The target is the CRISPR-associated endoribonuclease Cas6 from Sarcina, or possibly one domain of it. The site combines a loop running from Y60 to K65, a patch formed by I121, L123 and H233, and a strand and loop from Q178 to K182, with K197 and N199 nearby. It offers hydrophobic side chains, positive charges and exposed backbone.

Target sequence: MKKKYYIETKVICFLKQDIARKDANYIIGNSINQSMFLDENLKELHKKSGFKFYSFDSFYPLSDKNGIYNKGSIYMFRLRSLNDNFANSIANILKKFQNEYFNVIAVEKNIRAKRTIESLISLTPIIITEKGSRGIKNDITTSCTPDAILTNLIKKYNSFNDTNISLEDVGEMFLLSQVTSKPLGMNYKGIKLIGLKYNFHIASNSLAQDLAFFAEAIGLGEKTSAIGSGFCHAVYL

Starting nanobody: QVQLVESGGGLVQPGRSLRLSCAASGYILRLQPVAWYRQAPGKQRELVASIEVTGETNYADSVKGRFTISRDNGKNTVYLQMNSLKPEDTAVYYCNVPDFDYWGQGTQVTVSS

Predicted structure:
């Protein structure tokens, strides 16, 4: 993989309304999309179908005892991208951004160099949707599996790098896979998507490390740019 | 089954220190955000401190500079170091894993002369 760093943008927000934890990622995702309409190049990127190669997490610090981010308080979210032009443009636009939910009061960009990854810990639920079944009552452990997550990651990796790596080529990337949450709901366009959090221990070979770095930057699973699912913390060697 | 157990409370004179512990069984605390809350008689529970999976910490204004939250992943334990205790710190202290609504039973801290 030729790219050896990603850009992380910290976005400091003053909340104008209470925001429920389960809605926060959808609100942040829509806010990023609203800001993209303020720039012609980003507006065109938003309109394209396909992978967007950015991810974001929920608000920090934690919501209150009722699962609410409070009106009048200051919170931060992180936005990661492998595309420098996108990262720089969105940071400049976000500096002045506001909507009905929050005002952006500060933006900080940081370059995050590729490092050897011991493990990836998902901070937001990883979403994998099952084809052919719409059952909300489907067992999430049968659809949101390490193999399904890795298959999705490889597809995005191949699209970004113009490669044809197969699941067979990767072999065993996840030396250990631990489910770290019960099934968790994320609100998305009036429906509830169900995901799981994981802790993955990463193999030391070159391809596994490239994929892990890619996942650190753009997230695991589906909807990483839409609702910030699968946002990861990397534990380095 | 997940259980959180707080310990380290007691009666202490103003200006002294205590260290509270939150130990977990059936769950790995380093993989989740953990918070300390307190509740004085007749009052609502309030956030005291929190620690993220990333190690980032946050504190209530009333305890900044006096209290420190930390974790020992080897012991599966989160601590609250409470220095320069004041009578206003008298409360039952609870540890909590907010994302899953896991709570301990609480430990009493009483600060009086």
């Amino acid at each position: 993989m030729k790219k050896k760093y990603y850009i992380e943008t910290k976005v400091i927000c003053f909340l104008k309304q209470d925001i429920a934890r389960k809605d926060a990622n959808y609100i942040i995702g829509n806010s990023i999309n609203q800001s993209m309409f303020l720039d012609e190049n980003l507006k065109e990127l938003h309109k394209k179908s396909g992978f967007k190669f950015y991810s974001f997490d929920s608000f920090y610090p934690l919501s209150d005892k009722n699962g609410i981010y409070n009106k009048g308080s200051i919170y931060m979210f992180r936005l990661r991208s492998l595309n420098d032009n996108f990262a720089n443009s969105i940071a400049n636009i976000l500096k002045k951004f506001q909507n009905e939910y929050f005002n952006v009061i500060a933006v900080e960009k940081n370059i995050r160099a590729k490092r050897t990854i011991e493990s990836l810990i998902s901070l937001t639920p990883i979403i994998i949707t099952e084809k052919g079944s719409r059952g909300i009552k489907n067992d999430i452990t049968t659809s949101c599996t390490p193999d399904a997550i890795l298959t999705n990651l490889i597809k995005k990796y191949n699209s970004f790098n113009d490669t044809n790596i197969s699941l067979e080529d990767v072999g065993e990337m996840f030396l250990l896979s631990q489910v770290t949450s019960k099934p968790l709901g994320m609100n998305y366009k009036g429906i509830k998507l169900i995901g799981l959090k994981y802790n993955f221990h990463i193999a030391s070979n070159s391809l596994a490390q490239d994929l892990a770095f890619f996942a650190e930057a753009i997230g695991l699973g589906e909807k990483t740019s839409a609702i910030g699912s699968g946002f990861c913390h990397a534990v380095y060697l | 089954q997940v259980q959180l157990v707080e310990s380290g409370g007691g009666l202490v004179q103003p200006g002294r220190s205590l260290r509270l512990s939150c130990a977990a069984s059936g769950y790995i605390l380093r993989l989740q955000p953990v918070a300390w809350y307190r509740q004085a008689p007749g009052k609502q529970r309030e956030l005291v401190a929190s620690i993220e999976v990333t190690g980032e910490t946050n504190y209530a204004d009333s305890v900044k500079g006096r209290f420190t939250i930390s974790r020992d992943n080897g012991k599966n334990t989160v601590y609250l170091q409470m220095n320069s205790l004041k009578p206003e710190d008298t409360a039952v202290y609870y540890c909590n894993v907010p994302d899953f609504d896991y709570w301990g039973q609480g430990t009493q801290v009483t600060v009086s002369s």

Residues are numbered sequentially along each chain, without an antibody numbering scheme. All structures here are computed, and every effect on binding is estimated from the modelled interface rather than measured.

In the starting design, CDR1 sets L31 against the target's I121, T180 and N199, while Q32 hydrogen-bonds to the backbone of T180. CDR2 reaches from the target's Y60 loop to I121, L123 and H233. In CDR3, D99 forms a salt bridge with the target's K197, and F100 rests against S181 and K182. This design is the first running best.

The first mutant, T57V in CDR2, leaves predicted affinity about the same. Binder residue 57 hydrogen-bonds to the target's Y60 through its backbone, which valine does just as threonine did. The two side chains are similar in shape, and the threonine hydroxyl appears to add little. The starting design remains the running best.

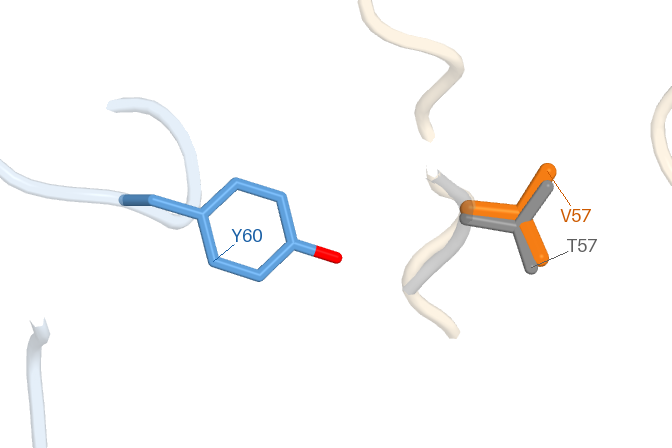
T57V beside the target's Y60, with the old side chain in gray, the new one in orange and target residues in blue. The close-ups each come from a single predicted structure, whose polar contacts are dashed; only those that persist from model to model count as bonds in the text.

With Q32N in CDR1, predicted affinity increases. Asparagine keeps the hydrogen bond to the backbone of the target's T180, using a side chain one methylene shorter. Elsewhere, the binder's Y27 gains contact with the target's Q178 and a hydrogen bond to the backbone of V179. The shorter amide may let CDR1 settle closer to this strand. The mutant becomes the running best.

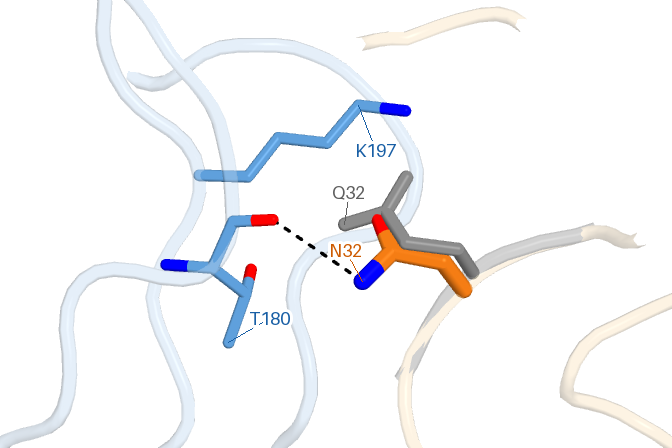
Q32N with the target's T180 and K197.

T54G in CDR2 decreases predicted affinity. Threonine lies against the target's H233, whereas glycine only grazes it. The neighbouring binder residue V53 picks up contact with H233, but evidently not enough to compensate. Losing the side chain probably leaves the ring less well covered, and glycine may also loosen the loop. The mutation is dropped.

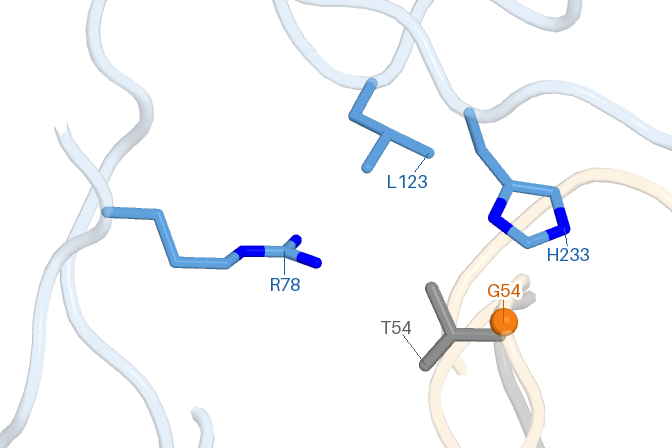
T54G with the target's R78, L123 and H233.

T57V is tried again, now alongside N32, and predicted affinity is essentially unchanged. The backbone hydrogen bond to the target's Y60 is present with either residue, as it was before. The running best still carries only Q32N.

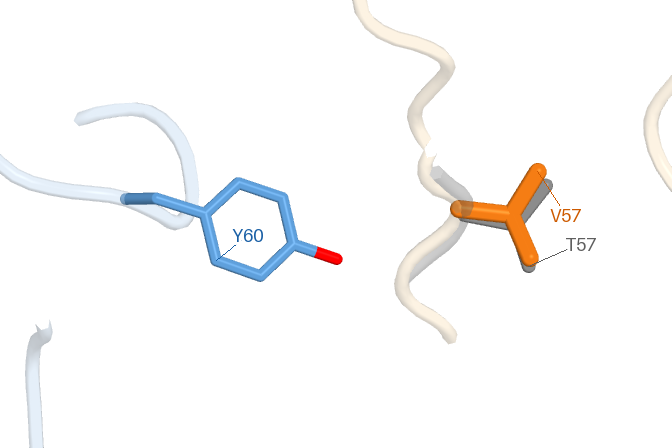
T57V next to the target's Y60.

Combining E52Q and V53F in CDR2 decreases predicted affinity sharply. In the running best, E52 lies against the target's Y60 and L62, and V53 against I121 and L123. The mutant cannot be placed reliably on the target, so there are no new contacts to interpret. Phenylalanine may be too large for the space valine fills, or the glutamate's charge may matter, and the pair cannot separate these possibilities. Neither mutation is kept.

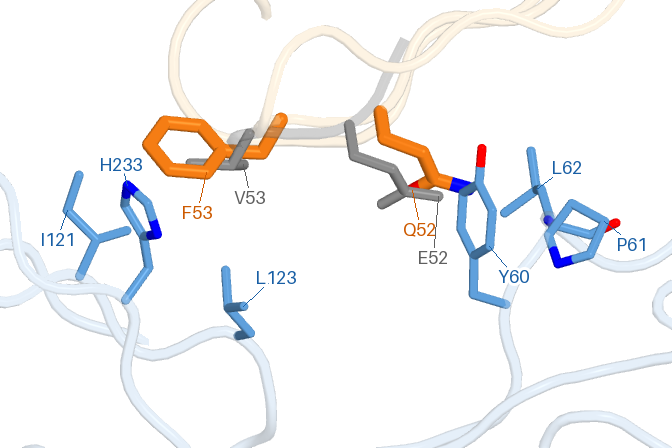
E52Q and V53F with the target's Y60, P61, L62, I121, L123 and H233.

The next mutant pairs A35Q, at the end of CDR1, with T57V, and predicted affinity increases. Alanine has no consistent contact with the target, but the longer glutamine reaches the backbone of S63 and hydrogen-bonds to it. The binder's E52 also trades its packing against the target's L62 for a hydrogen bond to that residue's backbone. V57 keeps the bond to Y60. Since T57V alone made no appreciable difference on this same background, A35Q is the likely source of the gain. Both mutations enter the running best.

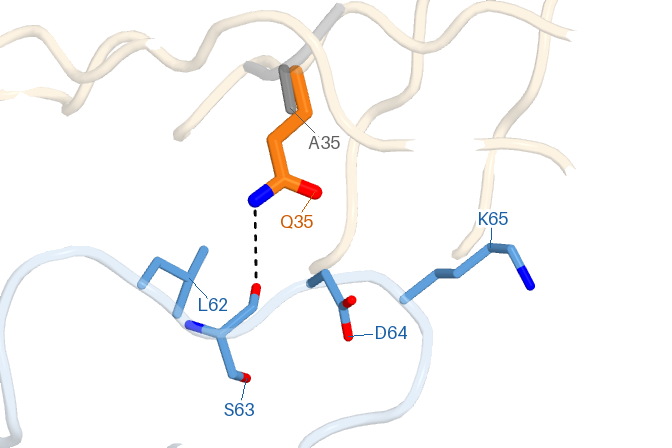
A35Q with the target's L62, S63, D64 and K65.

R30S in CDR1 brings a large decrease in predicted affinity. Arginine only brushes the target's Q178, and serine makes no lasting contact at all. So small a loss of contact does not explain the size of the effect. The arginine may help shape CDR1 or contribute through its charge. R30 stays.

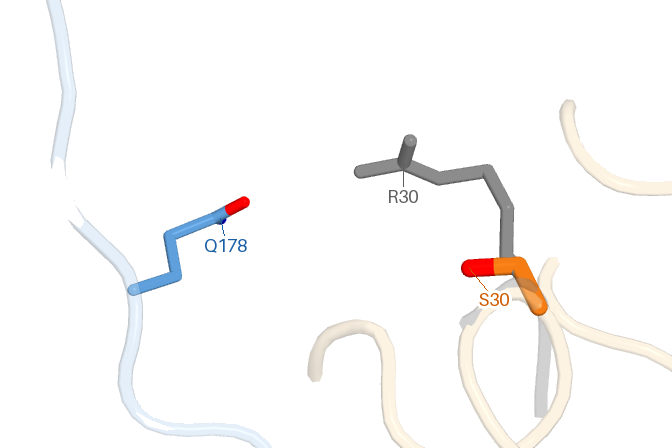
R30S near the target's Q178.

When T54L and N58T are made together in CDR2, predicted affinity decreases steeply. Leucine still meets the target's H233 and threonine still meets P61, but the binder's V57 loses its backbone hydrogen bond to Y60. A new salt bridge between the binder's D99 and the target's R21 does not rescue the mutant. The substitutions may shift CDR2 away from its earlier fit, though neither can be blamed individually. The running best is unchanged.

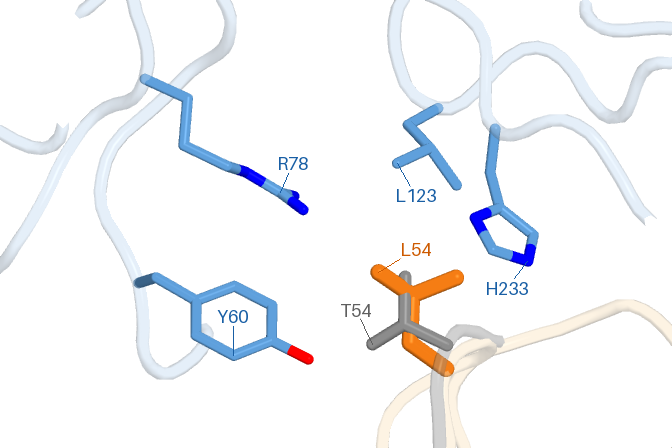
T54L with the target's Y60, R78, L123 and H233.

L31W in CDR1 also decreases predicted affinity by a wide margin. Leucine sits among the target's I121, T180 and N199, and with tryptophan in its place the modelling finds no dependable binding arrangement. A reasonable inference is that this space suits a medium aliphatic side chain and cannot take a broad, rigid indole. Leucine is retained.

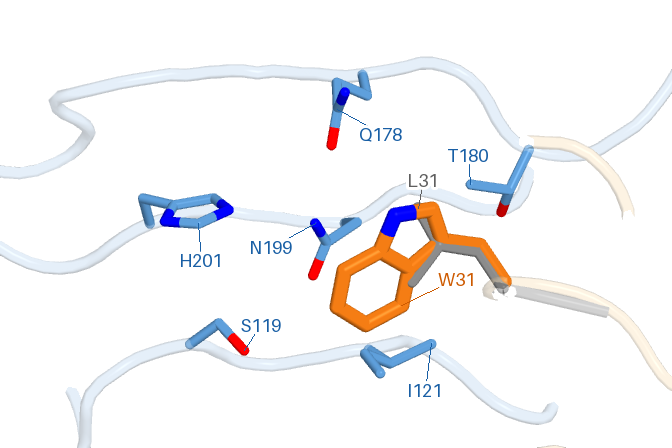
L31W, laid onto the earlier design's pose, with the target's S119, I121, Q178, T180, N199 and H201.

Predicted affinity decreases with Y27Q in CDR1. Tyrosine lies along the target's Q178 and hydrogen-bonds to the backbone of V179, the contacts that appeared with Q32N. Glutamine loses that bond and has only marginal contact with Q178. Although it can form hydrogen bonds, it seems a poor substitute for the reach and flat surface of tyrosine. Y27 stays in the running best.

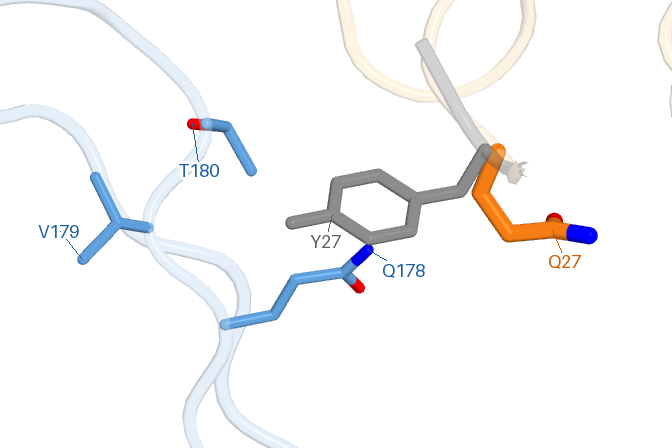
Y27Q with the target's Q178, V179 and T180.

N58L in CDR2 has no appreciable effect on predicted affinity. Asparagine and leucine both rest against the target's P61. Their similar size and different polarity suggest that this contact does not need the amide and gains little from extra hydrophobicity. The mutation is not carried forward.

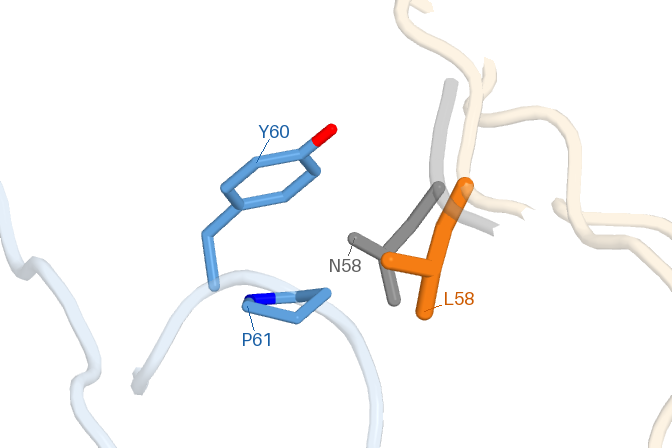
N58L with the target's Y60 and P61.

For T54P in CDR2 together with F100Y in CDR3, predicted affinity decreases. Proline keeps contact with the target's H233 and adds L123. Tyrosine stays against T180 and S181 and gains a hydrogen bond to the S181 backbone, but loses the contact phenylalanine had with K182. New contacts therefore do not guarantee a gain. Proline may strain CDR2, or the hydroxyl may displace the aromatic ring, and this mutant does not distinguish the two. Both mutations are discarded.

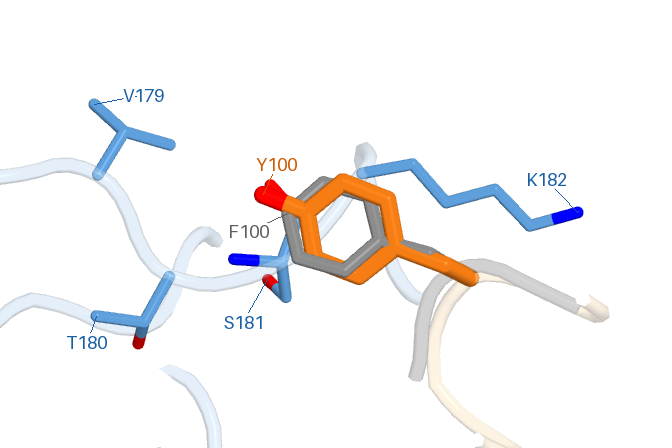
F100Y with the target's V179, T180, S181 and K182.

P33I in CDR1 increases predicted affinity. Both residues contact the target's L62, and the binder's E52 loses its hydrogen bond to the L62 backbone, so the contacts alone do not account for the improvement. Isoleucine may fit the leucine side chain more closely, or removing proline may let the CDR1 backbone relax. This mutant is the new running best.

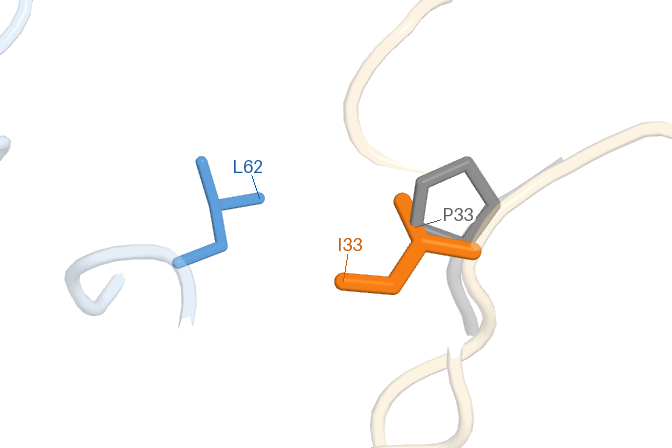
P33I against the target's L62.

Replacing a CDR3 proline, in P98G, decreases predicted affinity greatly. P98 also lies against the target's L62, and glycine keeps no stable contact. The mutation removes a hydrophobic surface and a backbone restraint just before the binder's D99 and F100, and both losses plausibly contribute. Proline is kept.

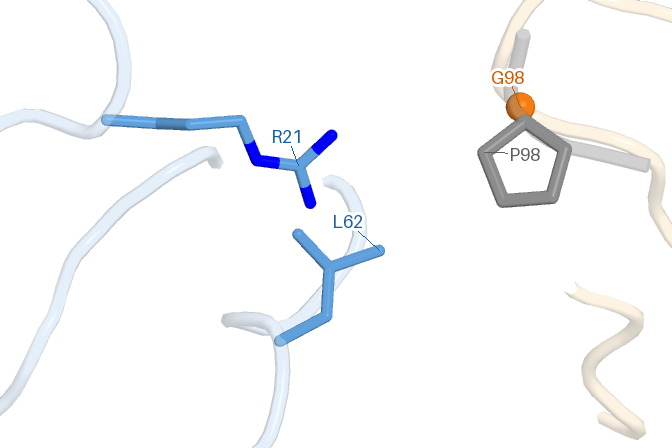
P98G with the target's R21 and L62.

Q35A combined with T54P decreases predicted affinity. By this stage Q35 has only light contact with the target's L62 and S63, and alanine just brushes L62. P54 still meets H233. The clearer changes are in the binder's framework: Y37 loses its hydrogen bond to the backbone of the target's K65, R45 loses contact with K65, and L47 with D64. Glutamine may help seat this face on the target loop, but T54P was also present in an earlier decrease, so the cause remains unresolved. Neither mutation is adopted.

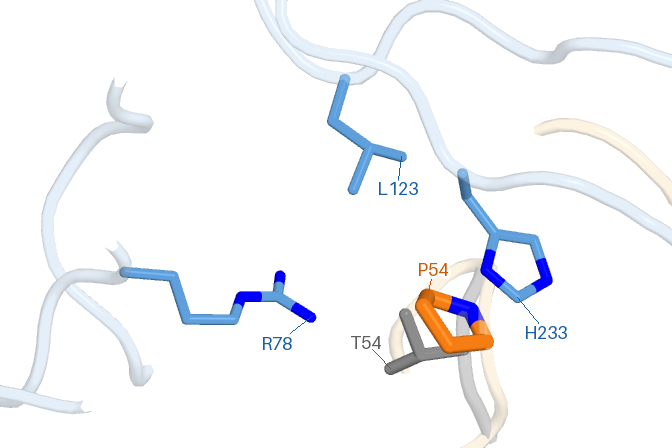
T54P with the target's R78, L123 and H233.

The best design overall is the P33I mutant, which carries Q32N, P33I, A35Q and T57V. Its predicted affinity is far higher than that of the starting nanobody, and its interface is modelled with confidence.

Final nanobody: QVQLVESGGGLVQPGRSLRLSCAASGYILRLNIVQWYRQAPGKQRELVASIEVTGEVNYADSVKGRFTISRDNGKNTVYLQMNSLKPEDTAVYYCNVPDFDYWGQGTQVTVSS

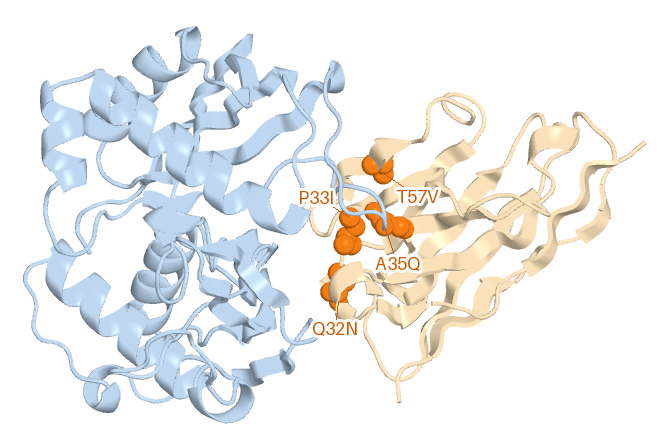
The final complex, with the target in pale blue, the binder in pale orange and the side chains that differ from the start as orange spheres.

Against this target, the predictions favor compact hydrophobic side chains on the nonpolar patches: binder L31 at the target's I121, T180 and N199, V53 at I121, L123 and H233, and I33 and P98 at L62. Threonine at binder position 54 is the best-supported partner for H233. Exposed target backbone calls for polar groups of suitable length, with asparagine at 32 for T180 and probably glutamine at 35 near S63. Tyrosine is preferred at 27, although neither it nor Q35 is a firm contact in the final model.

The favored design also keeps D99 paired with the target's K197, F100 against T180 to K182, and E52 and E56 against Y60. Framework residues Y37, R45, L47 and W103 cover the target's D64 and K65. Binder position 57 works through its backbone and accepts threonine or valine, while 58 accepts asparagine or leucine. The predictions argue against tryptophan at 31, glycine at 54 or 98, glutamine at 27 and serine at 30. Phenylalanine at 53 and leucine or proline at 54 are suspect, but were tried only alongside other mutations.